Substitutions in a nanobody against zebrafish WDR83

The target is WD repeat domain-containing protein 83 (wdr83) from Danio rerio.

Target sequence: MAFPQPRPQAPQLPQHLWRTVDCQQGAVRAVRFNADGNYLLTCGSDKSLKLWSVSRGTLLKTYSGHGYEVLDADGSYDNSQLCSCSSDKTVILWDVASGQVTRKLRGHAGKVNCVQFNEEATVMLSGSIDGTVRCWDTRSRRMEPIQILDESQDGISSLKVSEHELLTGSVDGRVRRYDLRMGQLQVDYIGSPITCVCFSRDGQCTLSSSLDSTVRLLDKSTGEMLGEYSGHVNKGYKLDCCLTDKDTHVLSCSEDGHVYYWDLVEGSLTLKLPVGKAVVQSLSFHPTEPRLLTSMEGRVQVWGAEPEDAAENES

Starting nanobody, numbered sequentially along the chain: QVQLVETGGGLVQPGGSLRLSCTASGFTFSTYAMNWVRQAPGKGLEWLSGISSGGSYTSYADSVKGRFTISRDNAKNTLYLQMNSLQPDDTAVYFCATESGWGLYYDSHFDYWGQGTQVTVSS

Backbone model:
């Protein structure tokens, strides 16, 4: 009696266009899933932040208060608050339901490129072209940062927070990882301006993109380079990179209008997803499902692993 | 009031060198990427070189790579262009220009421009 041989399933990759959203925000500088993946945020060059339903593609709310382009945003774990950062040198904390500005935080000396809540949403972290990362208490009426990190020799392009760790990328070509509990800093020298950083889903690796058109995977604890992914174009834009929901592939935006997918382990190009004919500026991968957001100019697209037209399953 | 003022232009013989300066005021110079751009007689604008806000990253057009060096002194609010091995086709008005970011193209135009300085290369 022979066992049926199990048939391995290929990883499901978001390559099928589900929805196109014309955001009417000028250029969309950043697109972000919220924590549960049911909503998305769009950061507009028209100074607006917008919240949308992912499944319906419908606008839920517009947040107005920045004096210049919105460059990044994040939602709190409980969907009660948003934070955003802008070329106006400020960080804003928003109440989601009312659309009101809770705080407008000043202190950065230049545009603020990145912002994120910590997991508990007790702190916002912001990174600026002024070379500093600033930590802001979300619960306090205090308008001053509770901490300033000024190790970088050039602008901060990207930051990510995971538990007790802060990961930053700088134009000075360095990726920095702060262990906030132990007060320690690891520095990994890439040698080209960093445009995006993130943690792997299992927390053991860091991923960075840089202006040498290369994405690199490093061992978090040692700084050893584990993978290197190229073939895309990243020469002058702050482009996003990420890992898939199950850490199977590396993704990057590209100036040639594509999103590139590489197999994490083999490093081979798996998919060159045609998004359009302009720079793909931003991407965000769903927390738990094979679903991707892309922004190109003023348009956001939602990509899924299967064609949305499920009615064609009939025969 | 934002101002960018270029100096150091002039007449030079082929093979010669010049150092251009651009002095900035009215904004926080150290948080802006800076660029040099030129316009030859009867031609369009040509981007030459860029430098990041902290000075850690520089880039050059192929036409000037190896001959021109961009640098900045953030304490003096000054941008420089060292131009070596000048040839007659380097004759142009040279401008400094800003953008508030890294890289040359964030899909925005340069925010501020100087009035330019004339460089003439002739024997």
């Amino acid at each position: 009696m022979a066992f049926p041989q199990p048939r391995p399933q290929a990883p499901q990759l978001p390559q099928h266009l589900w929805r196109t959203v014309d955001c009417q925000q000028g250029a969309v500088r950043a697109v972000r899933f919220n924590a549960d993946g049911n909503y998305l945020l769009t950061c507009g060059s028209d100074k607006s932040l917008k919240l949308w339903s992912v499944s319906r593609g419908t606008l839920l709310k517009t947040y107005s208060g920045h004096g210049y382009e919105v460059l990044d945003a994040d939602g709190s774990y409980d969907n009660s608050q948003l934070c955003s950062c802008s070329s106006d040198k400020t960080v804003i904390l928003w109440d989601v339901a009312s659309g009101q500005v809770t705080r407008k935080l000043r202190g950065h000396a230049g545009k603020v490129n990145c912002v994120q809540f910590n997991e508990e949403a007790t702190v916002m972290l912001s990174g600026s072209i002024d070379g500093t990362v600033r930590c802001w208490d979300t619960r306090s009426r205090r308008m001053e940062p509770i901490q300033i990190l000024d190790e970088s020799q050039d602008g901060i392009s990207s930051l990510k927070v995971s538990e007790h760790e802060l990961l930053t990328g700088s134009v000075d070509g360095r990726v920095r990882r702060y262990d906030l509990r132990m007060g320690q800093l690891q520095v990994d020298y890439i040698g080209s301006p960093i445009t995006c950083v993130c943690f792997s889903r299992d927390g053991q690796c860091t991923l960075s993109s840089s202006l040498d058109s290369t994405v690199r995977l490093l061992d978090k604890s040692t700084g050893e380079m584990l993978g290197e992914y190229s073939g895309h174009v990243n020469k002058g834009y702050k482009l996003d990179c990420c890992l898939t929901d199950k850490d199977t592939h590396v993704l990057s935006c590209s100036e040639d209008g594509h999103v590139y997918y590489w197999d994490l382990v083999e490093g081979s190009l798996t998919l060159k997803l045609p998004v359009g004919k302009a720079v793909v500026q931003s991407l965000s991968f769903h927390p738990t499902e094979p679903r991707l957001l892309t922004s190109m100019e003023g348009r956001v697209q939602v990509w899924g692993a299967e064609p949305e037209d499920a009615a064609e399953n009939e025969s | 009031q934002v101002q960018l003022v270029e100096t150091g232009g002039g007449l030079v013989q082929p093979g010669g060198s010049l150092r251009l300066s651009c002095t900035a005021s009215g904004f926080t110079f150290s948080t802006y990427a800076m660029n040099w751009v030129r316009q030859a007689p009867g031609k369009g604008l040509e981007w030459l070189s860029g430098i990041s806000s902290g000075g850690s990253y520089t880039s050059y057009a192929d036409s000037v790579k190896g001959r021109f060096t961009i640098s900045r002194d953030n304490a003096k609010n000054t941008l420089y262009l060292q131009m070596n091995s000048l040839q007659p086709d380097d004759t142009a008005v040279y401008f400094c220009a800003t953008e508030s970011g890294w890289g040359l193209y964030y899909d925005s135009h340069f925010d501020y421009w100087g009035q330019g300085t004339q460089v003439t290369v002739s024997s």

All structures and binding effects described here are computed rather than measured.

The first mutant changes the binder's Leu104 to Glu in CDR3, and computed binding goes down. Leucine only grazes target Gly236, and glutamate finds no lasting partner. The contacts explain little, though an unpaired charge near the interface may be costly.

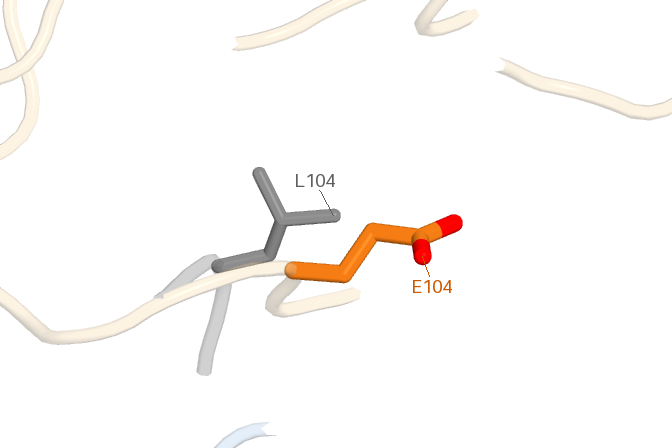
Leu104 to Glu, with the old side chain gray and the new one orange; target residues, blue in close-ups, are too distant to appear here. Dashes in these pictures mark polar contacts in a single prediction; the text follows the consensus of the predictions, so the two can differ.

Trp102 to Glu, also in CDR3 of the starting design, is predicted to impair binding. Tryptophan lies against target Ser157 and Lys238. In a shifted pose, glutamate instead meets target Tyr237 and forms a salt bridge with Arg29, while binder Thr31 leaves target Ala109. The new contacts apparently do not repay the lost packing.

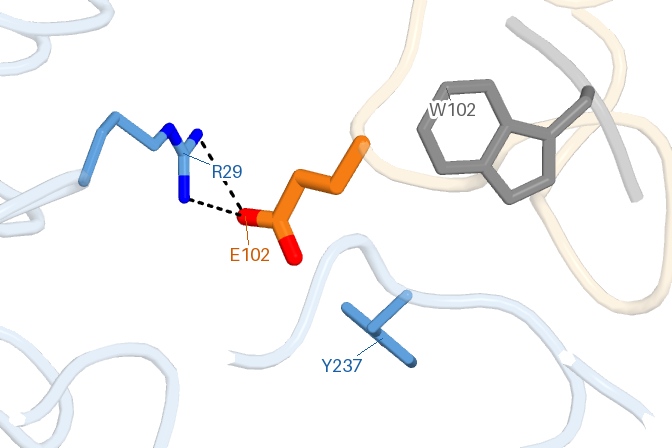
Trp102 to Glu beside target Arg29 and Tyr237, with the old binder laid onto the new pose.

Combining Tyr105 to Trp with Tyr106 to Asn leaves computed binding about the same. The tyrosines contact target Tyr237 and Arg29, respectively. After the binder repositions, Trp105 rests on target Lys111, Asn113 and Lys238, and Asn106 hydrogen bonds to target Tyr237, but binder Trp102 loses target Lys238. This looks like an even trade, and the starting design remains the running best.

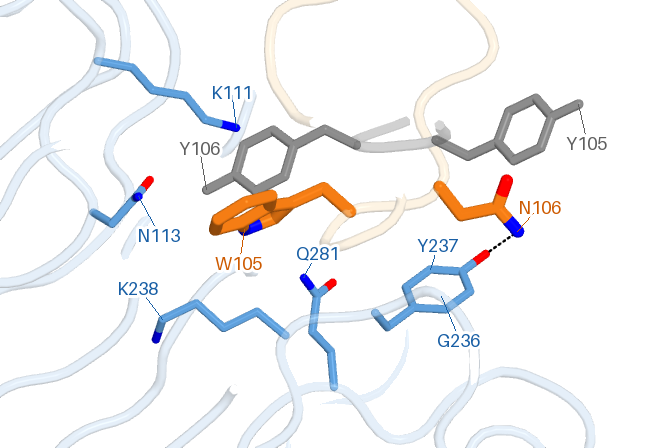
Tyr105 to Trp and Tyr106 to Asn, overlaid in the new pose near target Lys111, Asn113, Tyr237 and Lys238.

Ala33 to Trp in CDR1, together with Trp102 to Glu, is favored by the calculation and becomes the running best. Alanine has no stable contact, whereas the large indole reaches target Val171. Glu102 gives up target Ser157 and Lys238 and only brushes Lys111 and Ile129. Since Glu102 alone is disfavored, the gain probably comes from Trp33 covering the hydrophobic valine, although Trp33 is not tested by itself.

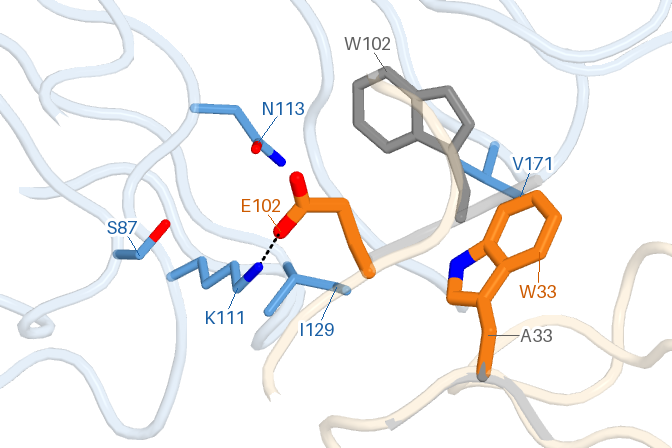
Ala33 to Trp and Trp102 to Glu, overlaid in the new pose near target Lys111, Ile129 and Val171.

On this new background, Leu104 to Glu lowers computed binding and is dropped. Here leucine sits against target Lys238, and their backbones share a hydrogen bond. Glutamate exchanges these for a salt bridge with target Arg29 and contact with Tyr237 as the pose changes. The leucine arrangement seems to be worth more than the added charge pair.

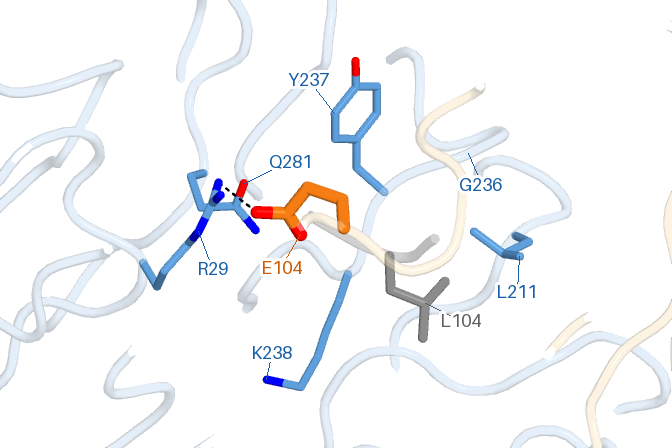
Leu104 to Glu among target residues including Arg29, Tyr237 and Lys238.

In CDR2, Ser52 to Thr and Ser59 to Tyr make no appreciable difference to predicted binding and are not kept. Thr52 preserves the hydrogen bond to target Asp154 and adds contact with Val171, as suits a hydroxyl accompanied by a methyl group. Tyr59 just reaches target Pro193, where serine had no partner. Binder Tyr57 gains target Asp172, Gly173 and Gly191 but loses Leu211, which may cancel the benefit.

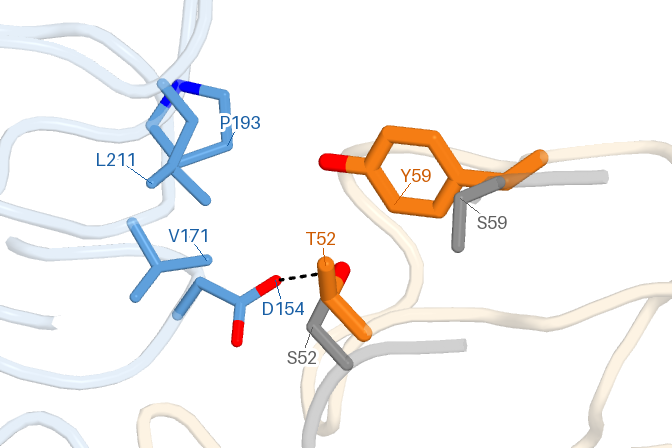
Ser52 to Thr and Ser59 to Tyr with target Asp154, Val171, Pro193 and Leu211.

The next mutant carries Ser56 to Thr, Gly101 to Asp and Gly103 to Trp, and the calculation is indifferent to it. Thr56 keeps the hydrogen bonds to target Asp154 and adds Gln153, but loses serine's bond to the target Val171 backbone. With the pose altered, Trp103 spreads over target Ser157, Thr195, Leu211, Tyr237 and Lys238. Possibly offsetting this, Asp101 approaches the like charge of target Glu69, and binder Leu104 stops packing against target Lys238. The running best stands.

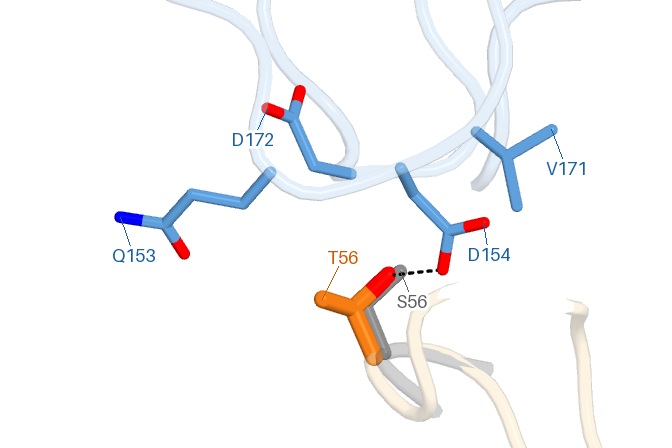
Ser56 to Thr with target Gln153, Asp154, Val171 and Asp172.

With Ser56 to Thr and Leu104 to Glu, computed binding holds level, and neither is adopted. Thr56 again adds target Gln153. The binder moves, and Glu104 abandons target Lys238 for salt bridges with Arg29 and Lys111, close to the negative Glu69. Because Glu104 alone is disfavored, Thr56 may be compensating, directly or through the different pose.

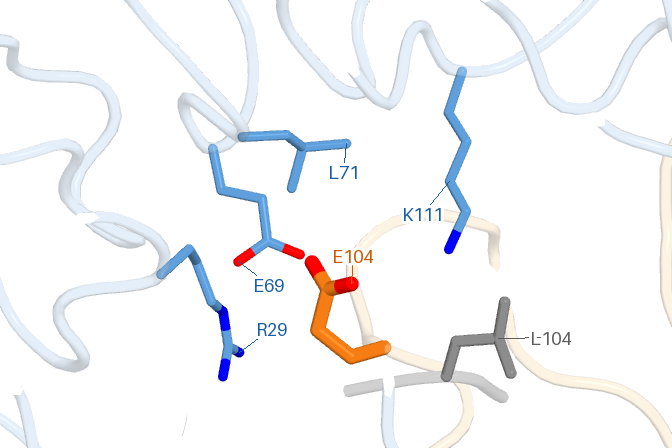
Leu104 to Glu, overlaid in the new pose with target Arg29, Glu69, Leu71 and Lys111.

Gly103 to Trp by itself is neutral in the calculation, so glycine stays. Where glycine skims target Gly236, tryptophan lies across Lys111, Val171, Thr195 and Lys238. In the resulting pose, binder Glu102 pairs with target Arg29, but binder Leu104 loses its packing against target Lys238. The ring seems to replace one workable loop arrangement with another.

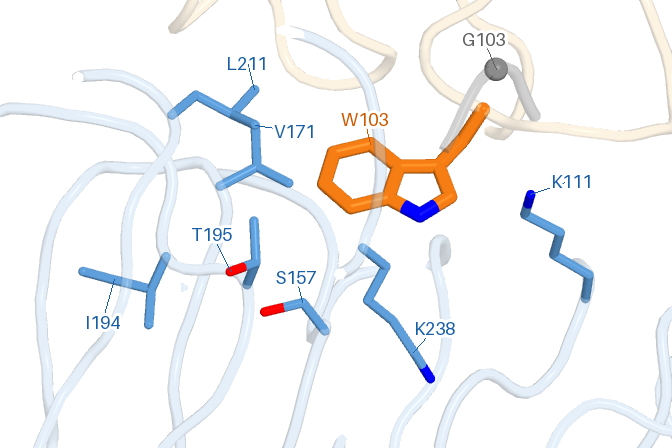
Gly103 to Trp among target residues including Lys111, Val171, Thr195 and Lys238.

Ser56 to Thr, Thr98 to Arg and Gly101 to Asp are together predicted to improve binding, and all three enter the running best. Thr56 adds target Gln153 while holding Asp154 and Asp172. Asp101 turns a faint contact with target Lys111 into a hydrogen bond from its own backbone. Binder position 98 has no persistent target contact before or after, so the contacts reveal no role for arginine. No substitution can take sole credit.

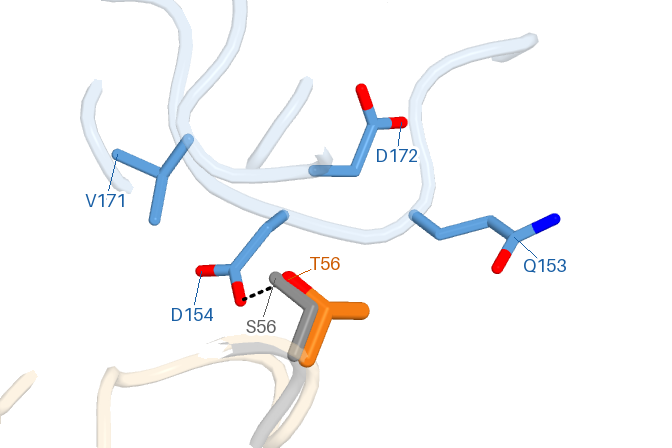
Ser56 to Thr beside target Gln153, Asp154, Val171 and Asp172.

Changing Gly103 to Trp, Tyr105 to Met and Tyr106 to Phe leaves predicted binding essentially unchanged, and the set is not retained. In a shifted pose, Trp103 covers a broad target patch including Val171, Leu211 and Tyr237. However, Met105 loses target Leu71 and Gln281, Phe106 loses target Tyr237, and the salt bridge from binder Asp107 to target Arg29 breaks. Gains in one part of CDR3 appear to be spent in another.

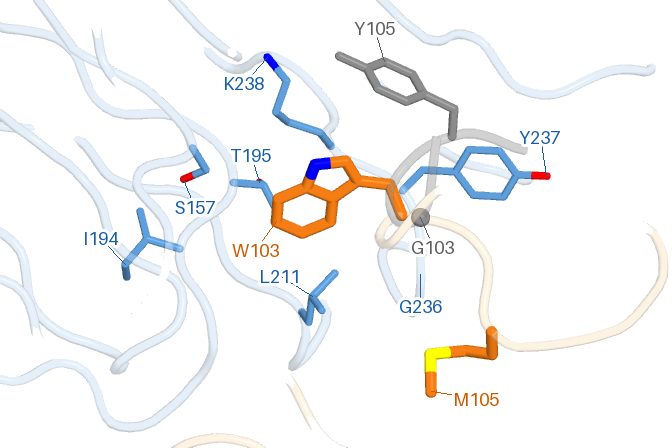
Gly103 to Trp and Tyr105 to Met with target residues including Ser157, Leu211, Tyr237 and Lys238.

For Tyr57 to Phe with Glu102 to Ile, computed binding goes down slightly, leaving the running best in place. Phe57 keeps target Pro193 but loses Leu211. Ile102 settles against target Lys111 and Ile129, where glutamate made little contact. Meanwhile binder Asp101 pairs with target Lys111 but nears Glu69, and binder Tyr105 and Tyr106 lose target Leu71 and Tyr237, respectively. Either substitution could account for the small cost.

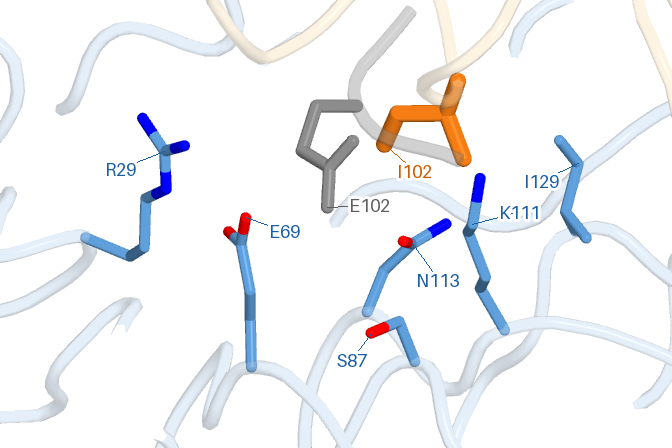
Glu102 to Ile among target residues including Glu69, Lys111 and Ile129.

Glu99 to Leu with Tyr105 to Met raises computed binding and becomes the running best. Met105 lies against target Arg29, whereas tyrosine met Leu71 and Gln281. Binder Asp101 trades its backbone hydrogen bond to target Lys111 for a salt bridge, and binder Leu104 gains target Tyr237. Neither residue at binder position 99 has a stable target contact. Removing its charge might help the loop settle, but that cannot be separated from the effect of methionine.

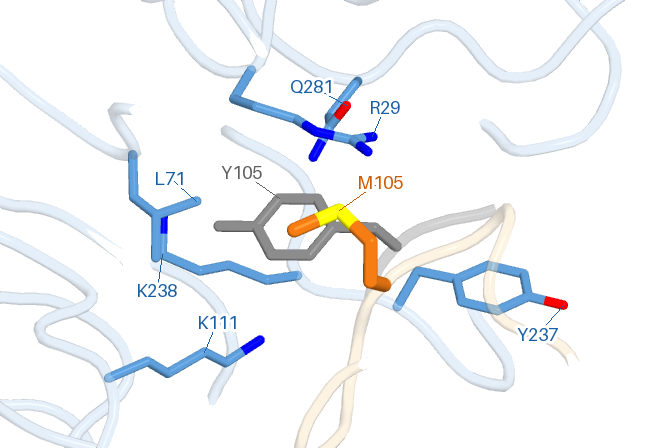
Tyr105 to Met with target residues including Arg29, Leu71 and Gln281.

Gly103 to Tyr with Tyr106 to Asn is strongly disfavored by the calculation. Tyr103 keeps the backbone hydrogen bond to target Lys111 and adds Tyr237. Asn106 hydrogen bonds to target Tyr237 but gives up the ring's packing against Tyr237, Val279 and Gln281. Binder Asp101 also loses its salt bridge, and binder Tyr57 leaves target Leu211. These losses plausibly explain the drop, but neither substitution is isolated, and both Asn106 and a bulky residue at 103 appear in earlier neutral mutants.

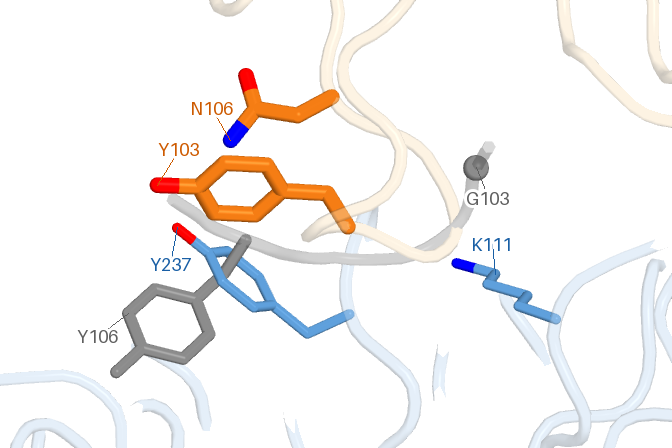
Gly103 to Tyr and Tyr106 to Asn, overlaid in the new pose with target Lys111 and Tyr237.

The best design overall carries Ala33 to Trp, Ser56 to Thr, Thr98 to Arg, Glu99 to Leu, Gly101 to Asp, Trp102 to Glu and Tyr105 to Met. Its predicted binding is far better than that of the start, and its interface is modelled with confidence.

Final sequence: QVQLVETGGGLVQPGGSLRLSCTASGFTFSTYWMNWVRQAPGKGLEWLSGISSGGTYTSYADSVKGRFTISRDNAKNTLYLQMNSLQPDDTAVYFCARLSDEGLMYDSHFDYWGQGTQVTVSS

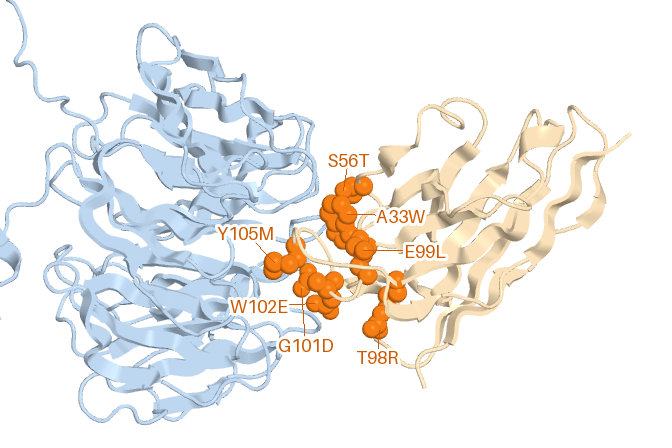
The final complex, with the target pale blue, the binder pale orange and side chains that differ from the start as orange spheres.

Against this target, the predictions favor a binder whose small CDR2 residues, Ser52 through Thr56, surround target Asp154 with hydroxyl and backbone hydrogen bonds. Larger residues supply packing nearby, with binder Trp33 on target Val171 and binder Tyr57 on target Pro193 and Leu211. Binder Thr31 fits against target Ala109, Gly110, Ile129 and Asp130.

In CDR3, the favored design pairs acidic Asp101 and Asp107 with target Lys111 and Arg29, respectively, while binder Glu102 and Gly103 also hydrogen bond to that lysine. Nonpolar and aromatic side chains suit the stretch between: Leu104 at target Tyr237 and the Lys238 backbone, Met105 at target Arg29, and Tyr106 across target Tyr237, Val279 and Gln281. Binder Arg98 and Leu99 belong to favored combinations, though their own contributions are unresolved.

The predictions argue against glutamate at binder position 104, even when it forms a salt bridge, and against combining Tyr103 with Asn106. Tryptophan at 103 adds contact without computed gain. They favor additions that preserve the existing packing and charge pairs over new contacts that displace them.